# Nanobody mutations at an aromatic, positively charged site

A surface that mixes aromatic rings with basic side chains makes competing demands on a binder. The rings offer nonpolar area to bury, whereas arginine and lysine need water or polar partners near their charges. Such a site, formed by helices, strands and loops, was the focus here on a chalcone/stilbene synthase C-terminal domain-containing protein from Nitrososphaerota. The binder was a 114-residue nanobody. All structures and binding outcomes were computed, and none was tested by experiment.

Target sequence: MSFENLRLLKQKMPREYEKIKIWGFHTAGKRFVDYITQKCRIEKSQAKLTYDLMRETGNTGAVSSLQFMKKVVDKKLLSQNSLGCFFDYGWEGVNLLPFKKL

Starting nanobody: QVQLVESGGGLVQVGGSLRLSCVVSGSGASFLHEGWYRQAPGKRREMVADIDLFDILTYAGSVKGRFTISRDNAKKTSYLQMNNVKPEDTGVYYCRLDTDRDYWGQGTQVTVSS

Predicted complex (target, then binder):
């Protein structure tokens, strides 16, 4: 369960959690991102790129982890000491995909 | 296209038990909430039980301790186990799947008799 995994990350690895500055979401729409950010207490500013990508694709396009990560690199949105994290979800559950600047 | 089909409704005696099922068919939908609602004659449709994508459960106060929602993800089926039913549990029960939009089943009648 991704909510449990996020809580465990905060508890067990608080330094790594603090480095997460940008959040991406595999999106089925704005309502999904709104719900997940509210429930997980993620600031909407940290999810801005996902909202922007949904707008560019008409709010119905799937945002893959690769599209999101490419955009983060292209826009230079991560510093050397920061992490991004991607929510990937479906019928099987939710997974967290952390990534960093190489 | 998402479709929901309820089953398991019928006549049940006060204090008895009944299990409702809701099968979700169709492709590709992620969901925020999956749940059960009911509507008695002359009343508004009300939430009975809900489970979100994080498996957080919510129950109406009137059914807490008597009803249990569960989900079988492999079968794309939700269940409402109704125990110790009361006359006020009579109504049409609808399953709901909340994705980027709401999907509702056709409803299944539950009638509690003494």
């Amino acid at each position: 369960m991704s909510f449990e995994n996020l809580r465990l990350l905060k508890q067990k690895m608080p330094r790594e959690y603090e480095k997460i500055k940008i959040w991406g979401f595999h999106t089925a729409g704005k309502r999904f991102v709104d719900y997940i950010t509210q429930k997980c207490r993620i600031e909407k500013s940290q999810a801005k790129l996902t909202y922007d990508l949904m707008r560019e694709t008409g709010n119905t396009g799937a945002v893959s982890s690769l599209q999101f990560m490419k955009k983060v690199v292209d826009k230079k949105l991560l510093s050397q000491n920061s992490l991004g994290c991607f929510f990937d979800y479906g019928w099987e559950g939710v997974n967290l995909l952390p990534f960093k600047k190489l | 296209q998402v479709q929901l089909v309820e089953s398991g409704g019928g006549l049940v005696q006060v204090g008895g038990s009944l299990r409702l099922s809701c099968v979700v068919s169709g492709s590709g939908a992620s969901f925020l909430h999956e749940g059960w609602y009911r509507q008695a004659p002359g009343k508004r449709r009300e939430m009975v039980a809900d489970i979100d994508l994080f498996d957080i459960l919510t129950y109406a106060g009137s059914v807490k301790g008597r009803f249990t929602i569960s989900r079988d993800n492999a079968k794309k089926t939700s269940y409402l186990q109704m125990n110790n039913v009361k006359p006020e549990d009579t109504g049409v029960y609808y399953c709901r799947l909340d994705t980027d939009r709401d999907y509702w089943g056709q409803g299944t009648q539950v009638t509690v008799s003494s």

Numbering runs sequentially along each chain and follows no antibody scheme. In the starting model, the nanobody's CDR1 loop stretched from target W91 across F32 to Y35. CDR2 lay against target Y35, I36 and their neighbours, and CDR3 met target R31.

A script chose the mutations, all of them in the nanobody. Each variant was built from and compared with the reference, the best design up to that point.

## F31->W, L53->Y, I56->P, T99->D

The variant with F31->W, L53->Y, I56->P and T99->D scored below the reference and could not be placed reliably on the target. Binder F31 had rested against target W91, and L53 against Y35 and I36, while T99 made a backbone hydrogen bond with R31 and I56 grazed K39. Larger rings may have crowded the interface, or proline may have distorted CDR2.

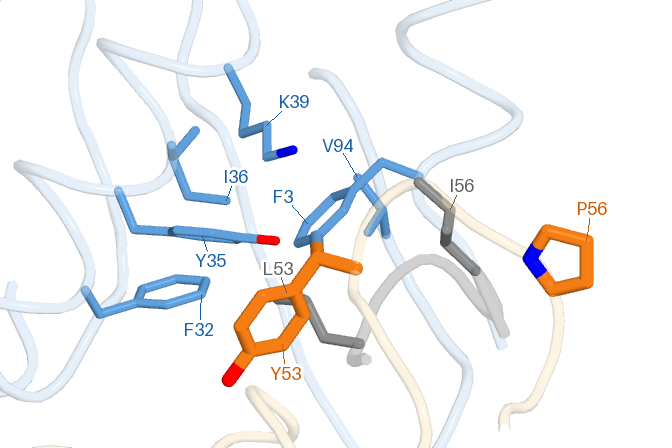
L53->Y and I56->P near target F32, Y35, I36 and K39, with old side chains gray, new ones orange and target residues blue. Throughout, dashed lines are the polar contacts of just the one model drawn; the discussion ignores those that don't recur across predictions.

## H33->E, D55->Q, T99->W

Together, H33->E, D55->Q and T99->W were predicted to impair binding, and the binding mode became uncertain. Binder H33 had lain against target Y35, a ring contact that glutamate would reproduce poorly. Tryptophan also added bulk near target R31, whereas D55 had lacked a consistent partner.

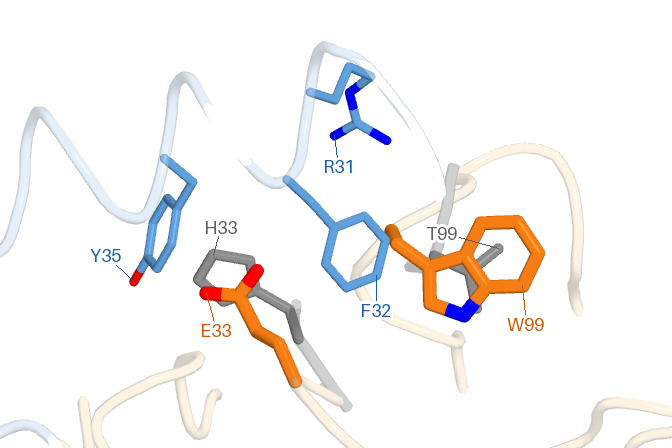
T99->W and H33->E overlaid on the reference pose beside target R31, F32 and Y35.

## S30->A, F31->W, L32->A, F54->V

Combining S30->A, F31->W, L32->A and F54->V gave a predicted loss, with no dependable placement. Binder S30 had touched target F32 and Y89, and L32 had met R31, F32 and Y35. Binder F54 had occupied a patch formed by target F3, Y35, I36, K39 and C40. Shrinking both L32 and F54 probably left nonpolar surface uncovered, although neither change was isolated.

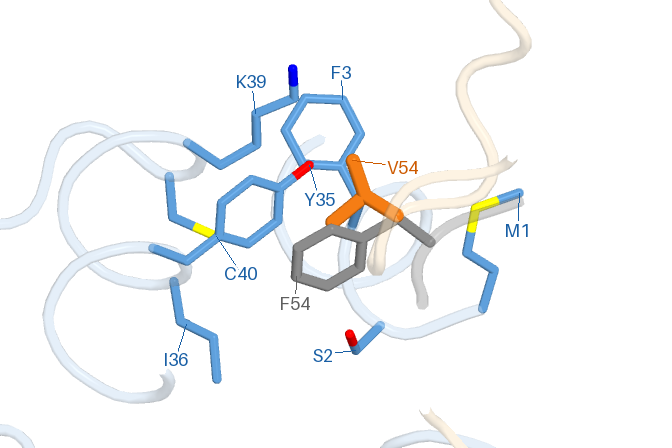
F54->V overlaid on the reference pose among target F3, Y35, I36, K39 and C40.

## D52->T, F54->V, D55->K, T99->A

With D52->T, F54->V, D55->K and T99->A, the nanobody ranked worse and its position was unresolved. Binder D52 had hydrogen-bonded to target Y35, which threonine might not reach. The variant also gave up the F54 ring and brought positive charge toward an already basic site, so several explanations were possible.

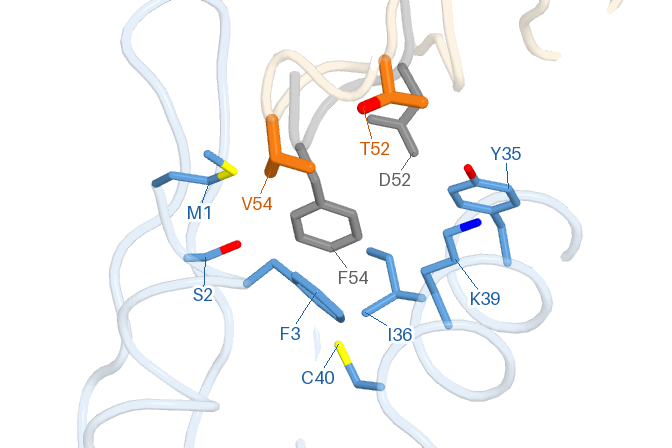
F54->V and D52->T overlaid on the reference pose near target F3, Y35, I36 and K39.

## S30->G, F54->K, D55->E, D100->L

The set S30->G, F54->K, D55->E and D100->L was less likely to bind, by the model, and yielded no trustworthy complex. Lysine at binder position 54 would put a charge into a largely nonpolar patch beside target K39. Glycine also removed the side chain that had met target F32 and Y89, while binder D100 had only skimmed R31 and F32.

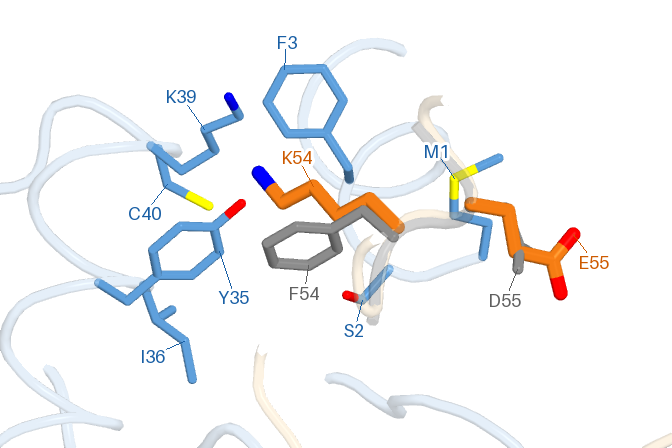
F54->K and D55->E overlaid on the reference pose near target F3, I36, K39 and C40.

## F54->Y

F54->Y alone scored below the reference. One added hydroxyl was enough to leave the model unsure of the binding mode. The patch around target F3, I36 and C40 may have offered neither room nor a hydrogen-bond partner for it, suggesting a close fit to phenylalanine.

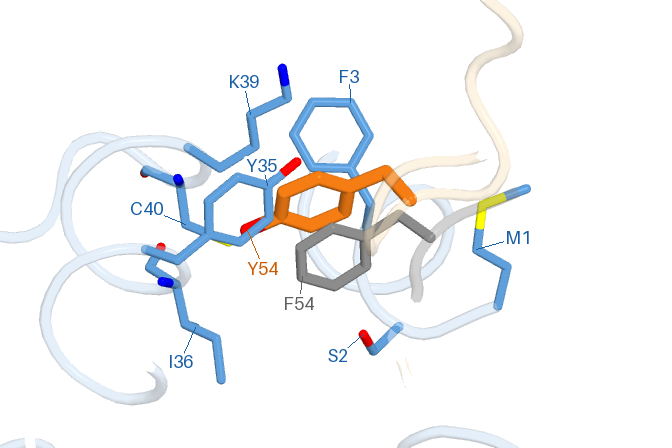
F54->Y overlaid on the reference pose among target F3, Y35, I36, K39 and C40.

## L32->E

The single mutation L32->E produced a predicted loss, and the complex was no longer well defined. Glutamate might have paired with target R31, but the leucine had also covered the F32 and Y35 rings. The cost of burying a carboxylate there probably outweighed any attraction.

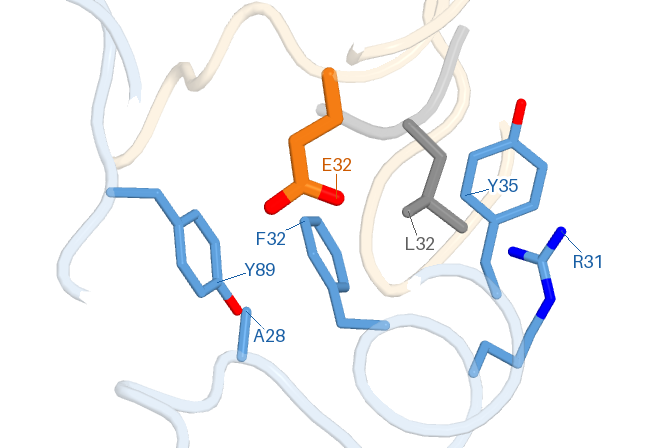
L32->E overlaid on the reference pose beside target R31, F32 and Y35.

## L53->Y, R101->K

The pair L53->Y and R101->K ranked worse, with no reliable orientation. Binder R101 had made only marginal contact with target R31, and lysine preserved its charge. The likelier cause was tyrosine, bulkier and more polar than the leucine that had fitted against target Y35 and I36.

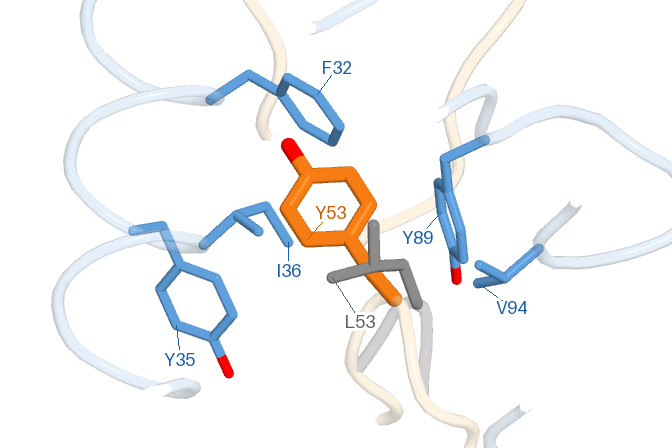
L53->Y near target F32, Y35, I36 and Y89.

## F31->Y, H33->R, L53->F, D98->A

Introducing F31->Y, H33->R, L53->F and D98->A was predicted to impair binding and left the docking ambiguous. Alanine could not keep the salt bridge from binder D98 to target R31, and arginine added positive charge next to target Y35. The side chains facing target W91 and I36 also grew, so the cause could not be singled out.

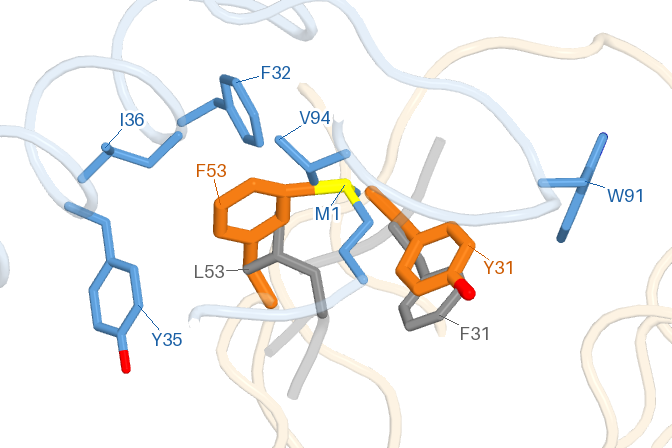
L53->F and F31->Y near target F32, Y35, I36 and W91.

## L32->R, F54->L, D100->Y

The variant carrying L32->R, F54->L and D100->Y was less likely to bind, by the model, which found no convincing arrangement for it. Arginine at binder position 32 risked repulsion from target R31. Leucine kept position 54 nonpolar but lacked the flat ring, and tyrosine removed an acid from the edge of the interface.

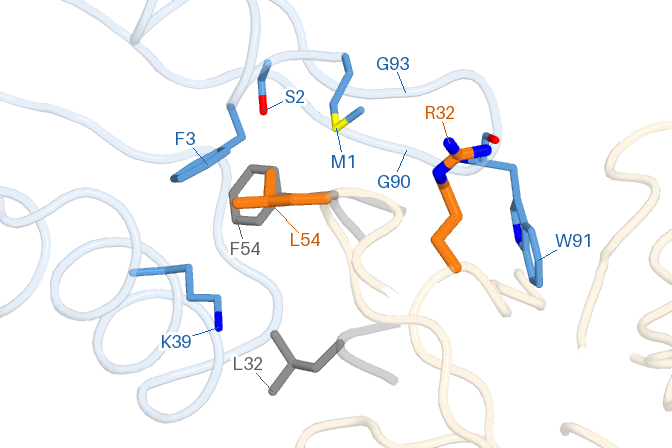
F54->L and L32->R overlaid on the reference pose, with target F3, K39 and W91 drawn.

## D100->E

D100->E ranked about level with the reference and was not adopted. The aspartate had brushed target R31 and F32, and the glutamate brushed A28 and F32. Lengthening a peripheral side chain while keeping its charge evidently mattered little.

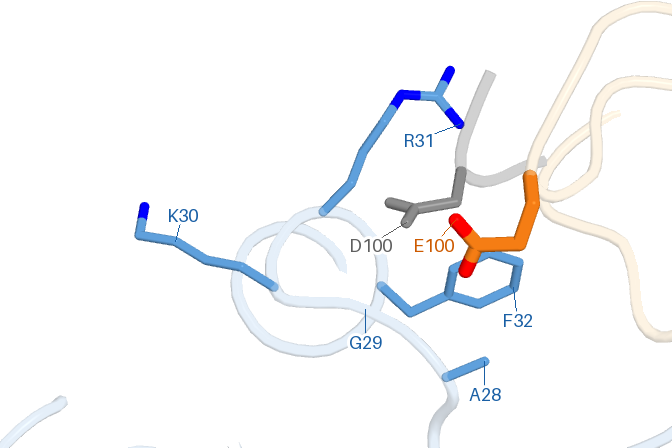
D100->E near target A28, R31 and F32.

## F31->M, L32->M, I56->V

F31->M, L32->M and I56->V together scored below the reference, and their contacts could not be established. All preserved nonpolar character. Flexible methionines may nevertheless have fitted less well than binder F31 against target W91 and binder L32 against F32 and Y35. The starting design remained the reference.

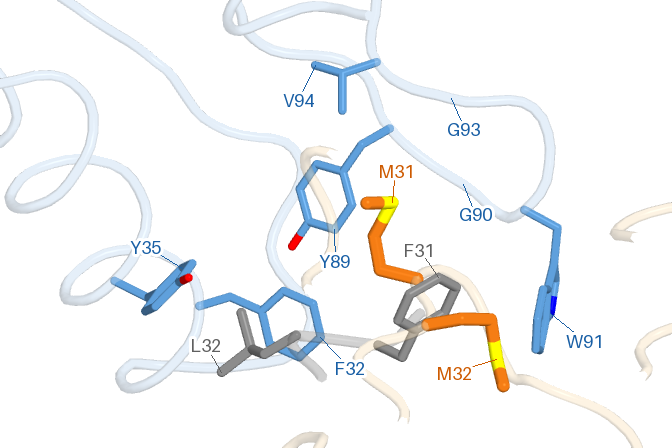
F31->M and L32->M overlaid on the reference pose near target F32, Y35 and W91.

## S30->M, L32->I

S30->M with L32->I gave a predicted gain, and both were carried forward. Binder M30 kept the serine's contacts with target F32 and Y89 and extended to A28. Binder I32 retained target R31, F32 and Y35, while L53 newly reached F32. Fuller nonpolar coverage around target F32 plausibly helped, although the mutations were not tested separately.

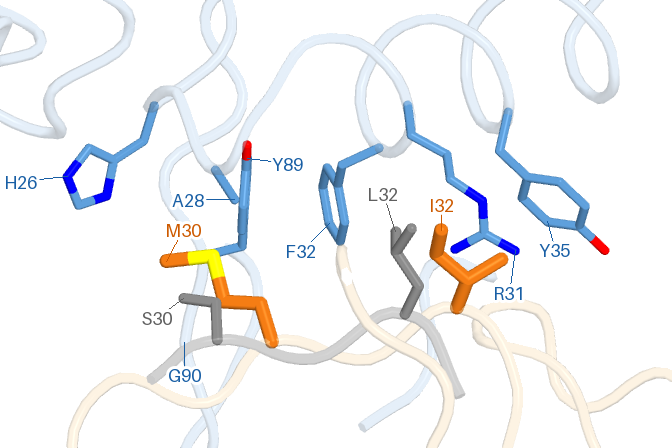
S30->M and L32->I near target A28, R31, F32, Y35 and Y89.

## G28->T, D100->A

G28->T with D100->A ranked far worse than the new reference and lost a well-defined binding mode. Binder G28 had no regular partner, and D100 lay only loosely against target A28, G29, R31 and F32, so contacts did not explain the size of the drop. Branched threonine may have strained CDR1, or the negative charge near R31 may have been missed.

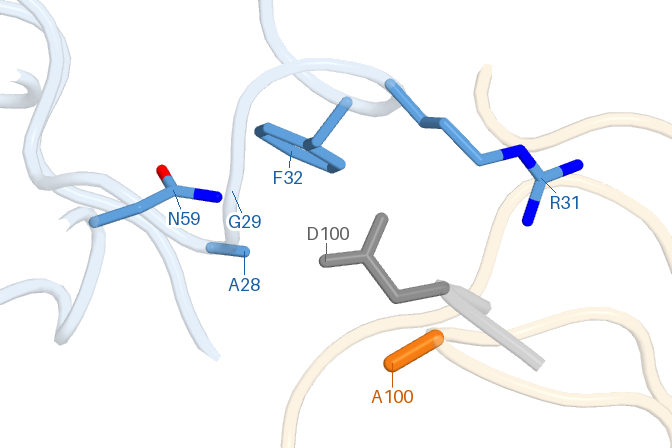
D100->A near target A28, G29, R31 and F32.

## A29->F, D55->G, I56->D, D100->E

The combination A29->F, D55->G, I56->D and D100->E was predicted to improve binding and became the reference. Binder I56 had only grazed target K39, whereas D56 formed salt bridges with R7 and K39, and binder D52 also paired with K39. Binder E100 stayed peripheral.

Some contacts were sacrificed. Binder F29 hardly reached target W91, where A29 had made both close contact and a backbone hydrogen bond. Glycine lost the hydrogen bond that D55 had made to target S2 in the preceding reference. The new charge pairs probably compensated, but no mutation could be credited alone.

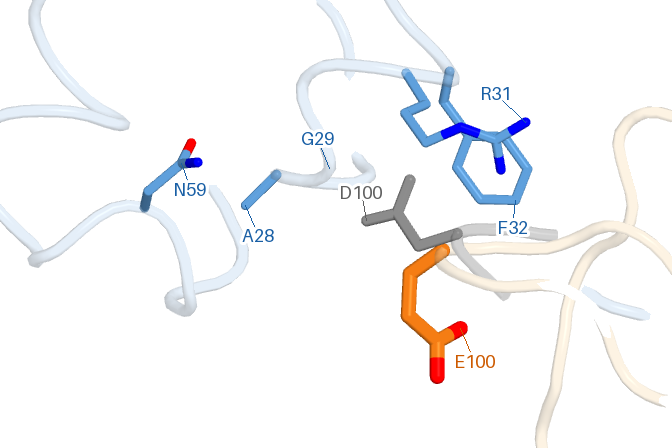
D100->E near target A28, G29, R31 and F32.

## G28->A, F31->P, E34->M

With G28->A, F31->P and E34->M, the design scored above the reference, and all three were kept. Binder F31 had by then only faint contact with target F32, and G28 and E34 had no consistent partners. Afterwards, A28 made a backbone hydrogen bond with target W91, and P31 and M34 lay against that residue.

Binder M30 and framework N73 also joined the contact with W91, and F29 reached target A28. The loop appeared to have reorganized around the tryptophan, perhaps helped by the rigidity of proline.

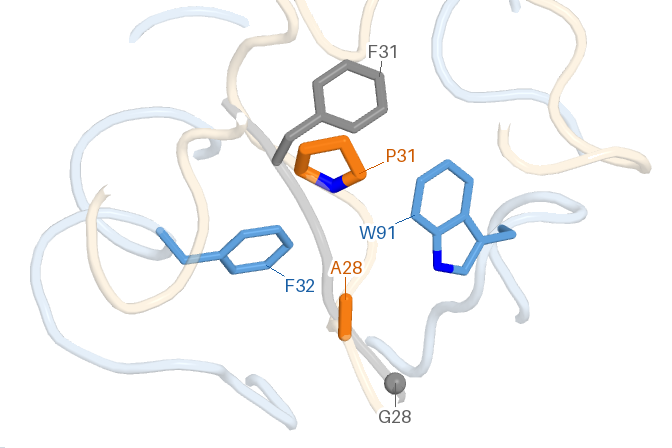
F31->P and G28->A near target F32 and W91.

## M34->L

M34->L left predicted binding essentially unchanged, and methionine was retained. The shorter leucine no longer made regular contact with target W91, suggesting that this particular contact contributed little.

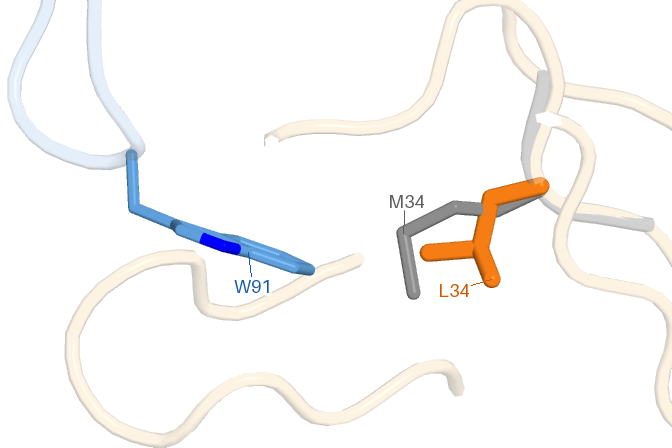
M34->L with target W91.

## P31->L, M34->P, D56->G

P31->L, M34->P and D56->G caused a large predicted loss, with no credible placement on the target. Binder P31 and M34 had both bordered target W91, and moving the proline may have disrupted the shape of CDR1. Glycine also removed the acid that had paired with target R7 and K39. Either effect could have been responsible.

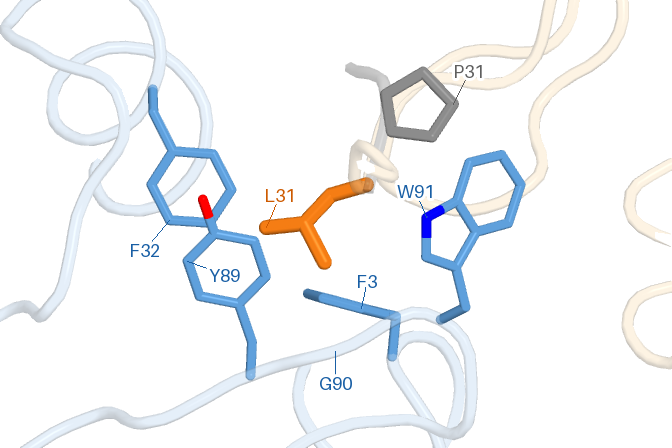
P31->L overlaid on the reference pose near target F32, Y89 and W91.

## T99->L

T99->L ranked better and was adopted. Binder T99 had made a backbone hydrogen bond with target R31, which L99 scarcely touched, so local contacts did not explain the predicted gain.

Elsewhere, binder S27 replaced A28 in backbone hydrogen bonding to target W91, and F29 gained target H26 and T27. Binder M30 lost target Y89, and L53 lost I36. The mutation may have acted indirectly, by shifting how the nanobody sat on the site.

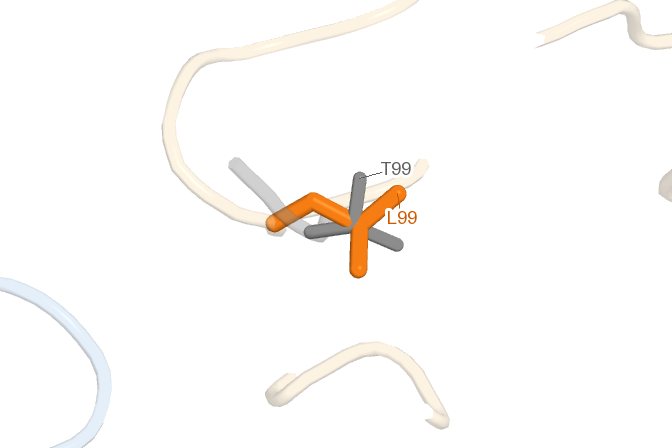
T99->L, with no target residue close enough to be drawn.

## The resulting design

The T99->L variant was the best overall. It ranked far better than the starting nanobody, although its predicted interface was only moderately confident. It carried G28->A, A29->F, S30->M, F31->P, L32->I, E34->M, D55->G, I56->D, T99->L and D100->E.

Final nanobody: QVQLVESGGGLVQVGGSLRLSCVVSGSAFMPIHMGWYRQAPGKRREMVADIDLFGDLTYAGSVKGRFTISRDNAKKTSYLQMNNVKPEDTGVYYCRLDLERDYWGQGTQVTVSS

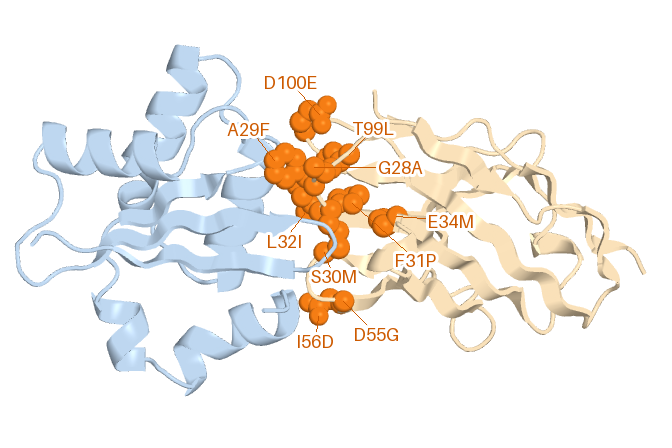
The final complex, with the target pale blue, the binder pale orange and side chains that differ from the start shown as orange spheres.

## What the predictions favored at this site

The predictions favored nonpolar side chains over the target's aromatic core. Binder F54 covered the patch around target F3, Y35, I36 and C40, and every variant replacing it ranked worse. Aliphatic I32 and L53 suited target F32 and Y35, with H33 and a hydrogen bond from D52 also engaging Y35.

Target W91 was best served by an enclosing CDR1, with backbone hydrogen bonds from binder S27 and F29 and nonpolar contact from M30 and P31. Framework V24, N73 and K76 added to this enclosure, while position 34 accepted methionine or leucine.

Acids were favored beside the target's basic residues. In the final model, binder D56 paired with target R7, and D98 and D102 paired with R31, although binder R96 remained near that like charge. Binder E100 added a backbone hydrogen bond to R31, and leucine outranked threonine at position 99.

The clearest changes to avoid were a hydroxyl on the ring at binder position 54 and an acid at position 32, each unfavorable alone. On weaker evidence from combined mutations, the predictions also disfavored aromatic rings at position 53, added positive charge at the interface, and removal of the acids facing target R7, R31 and K39.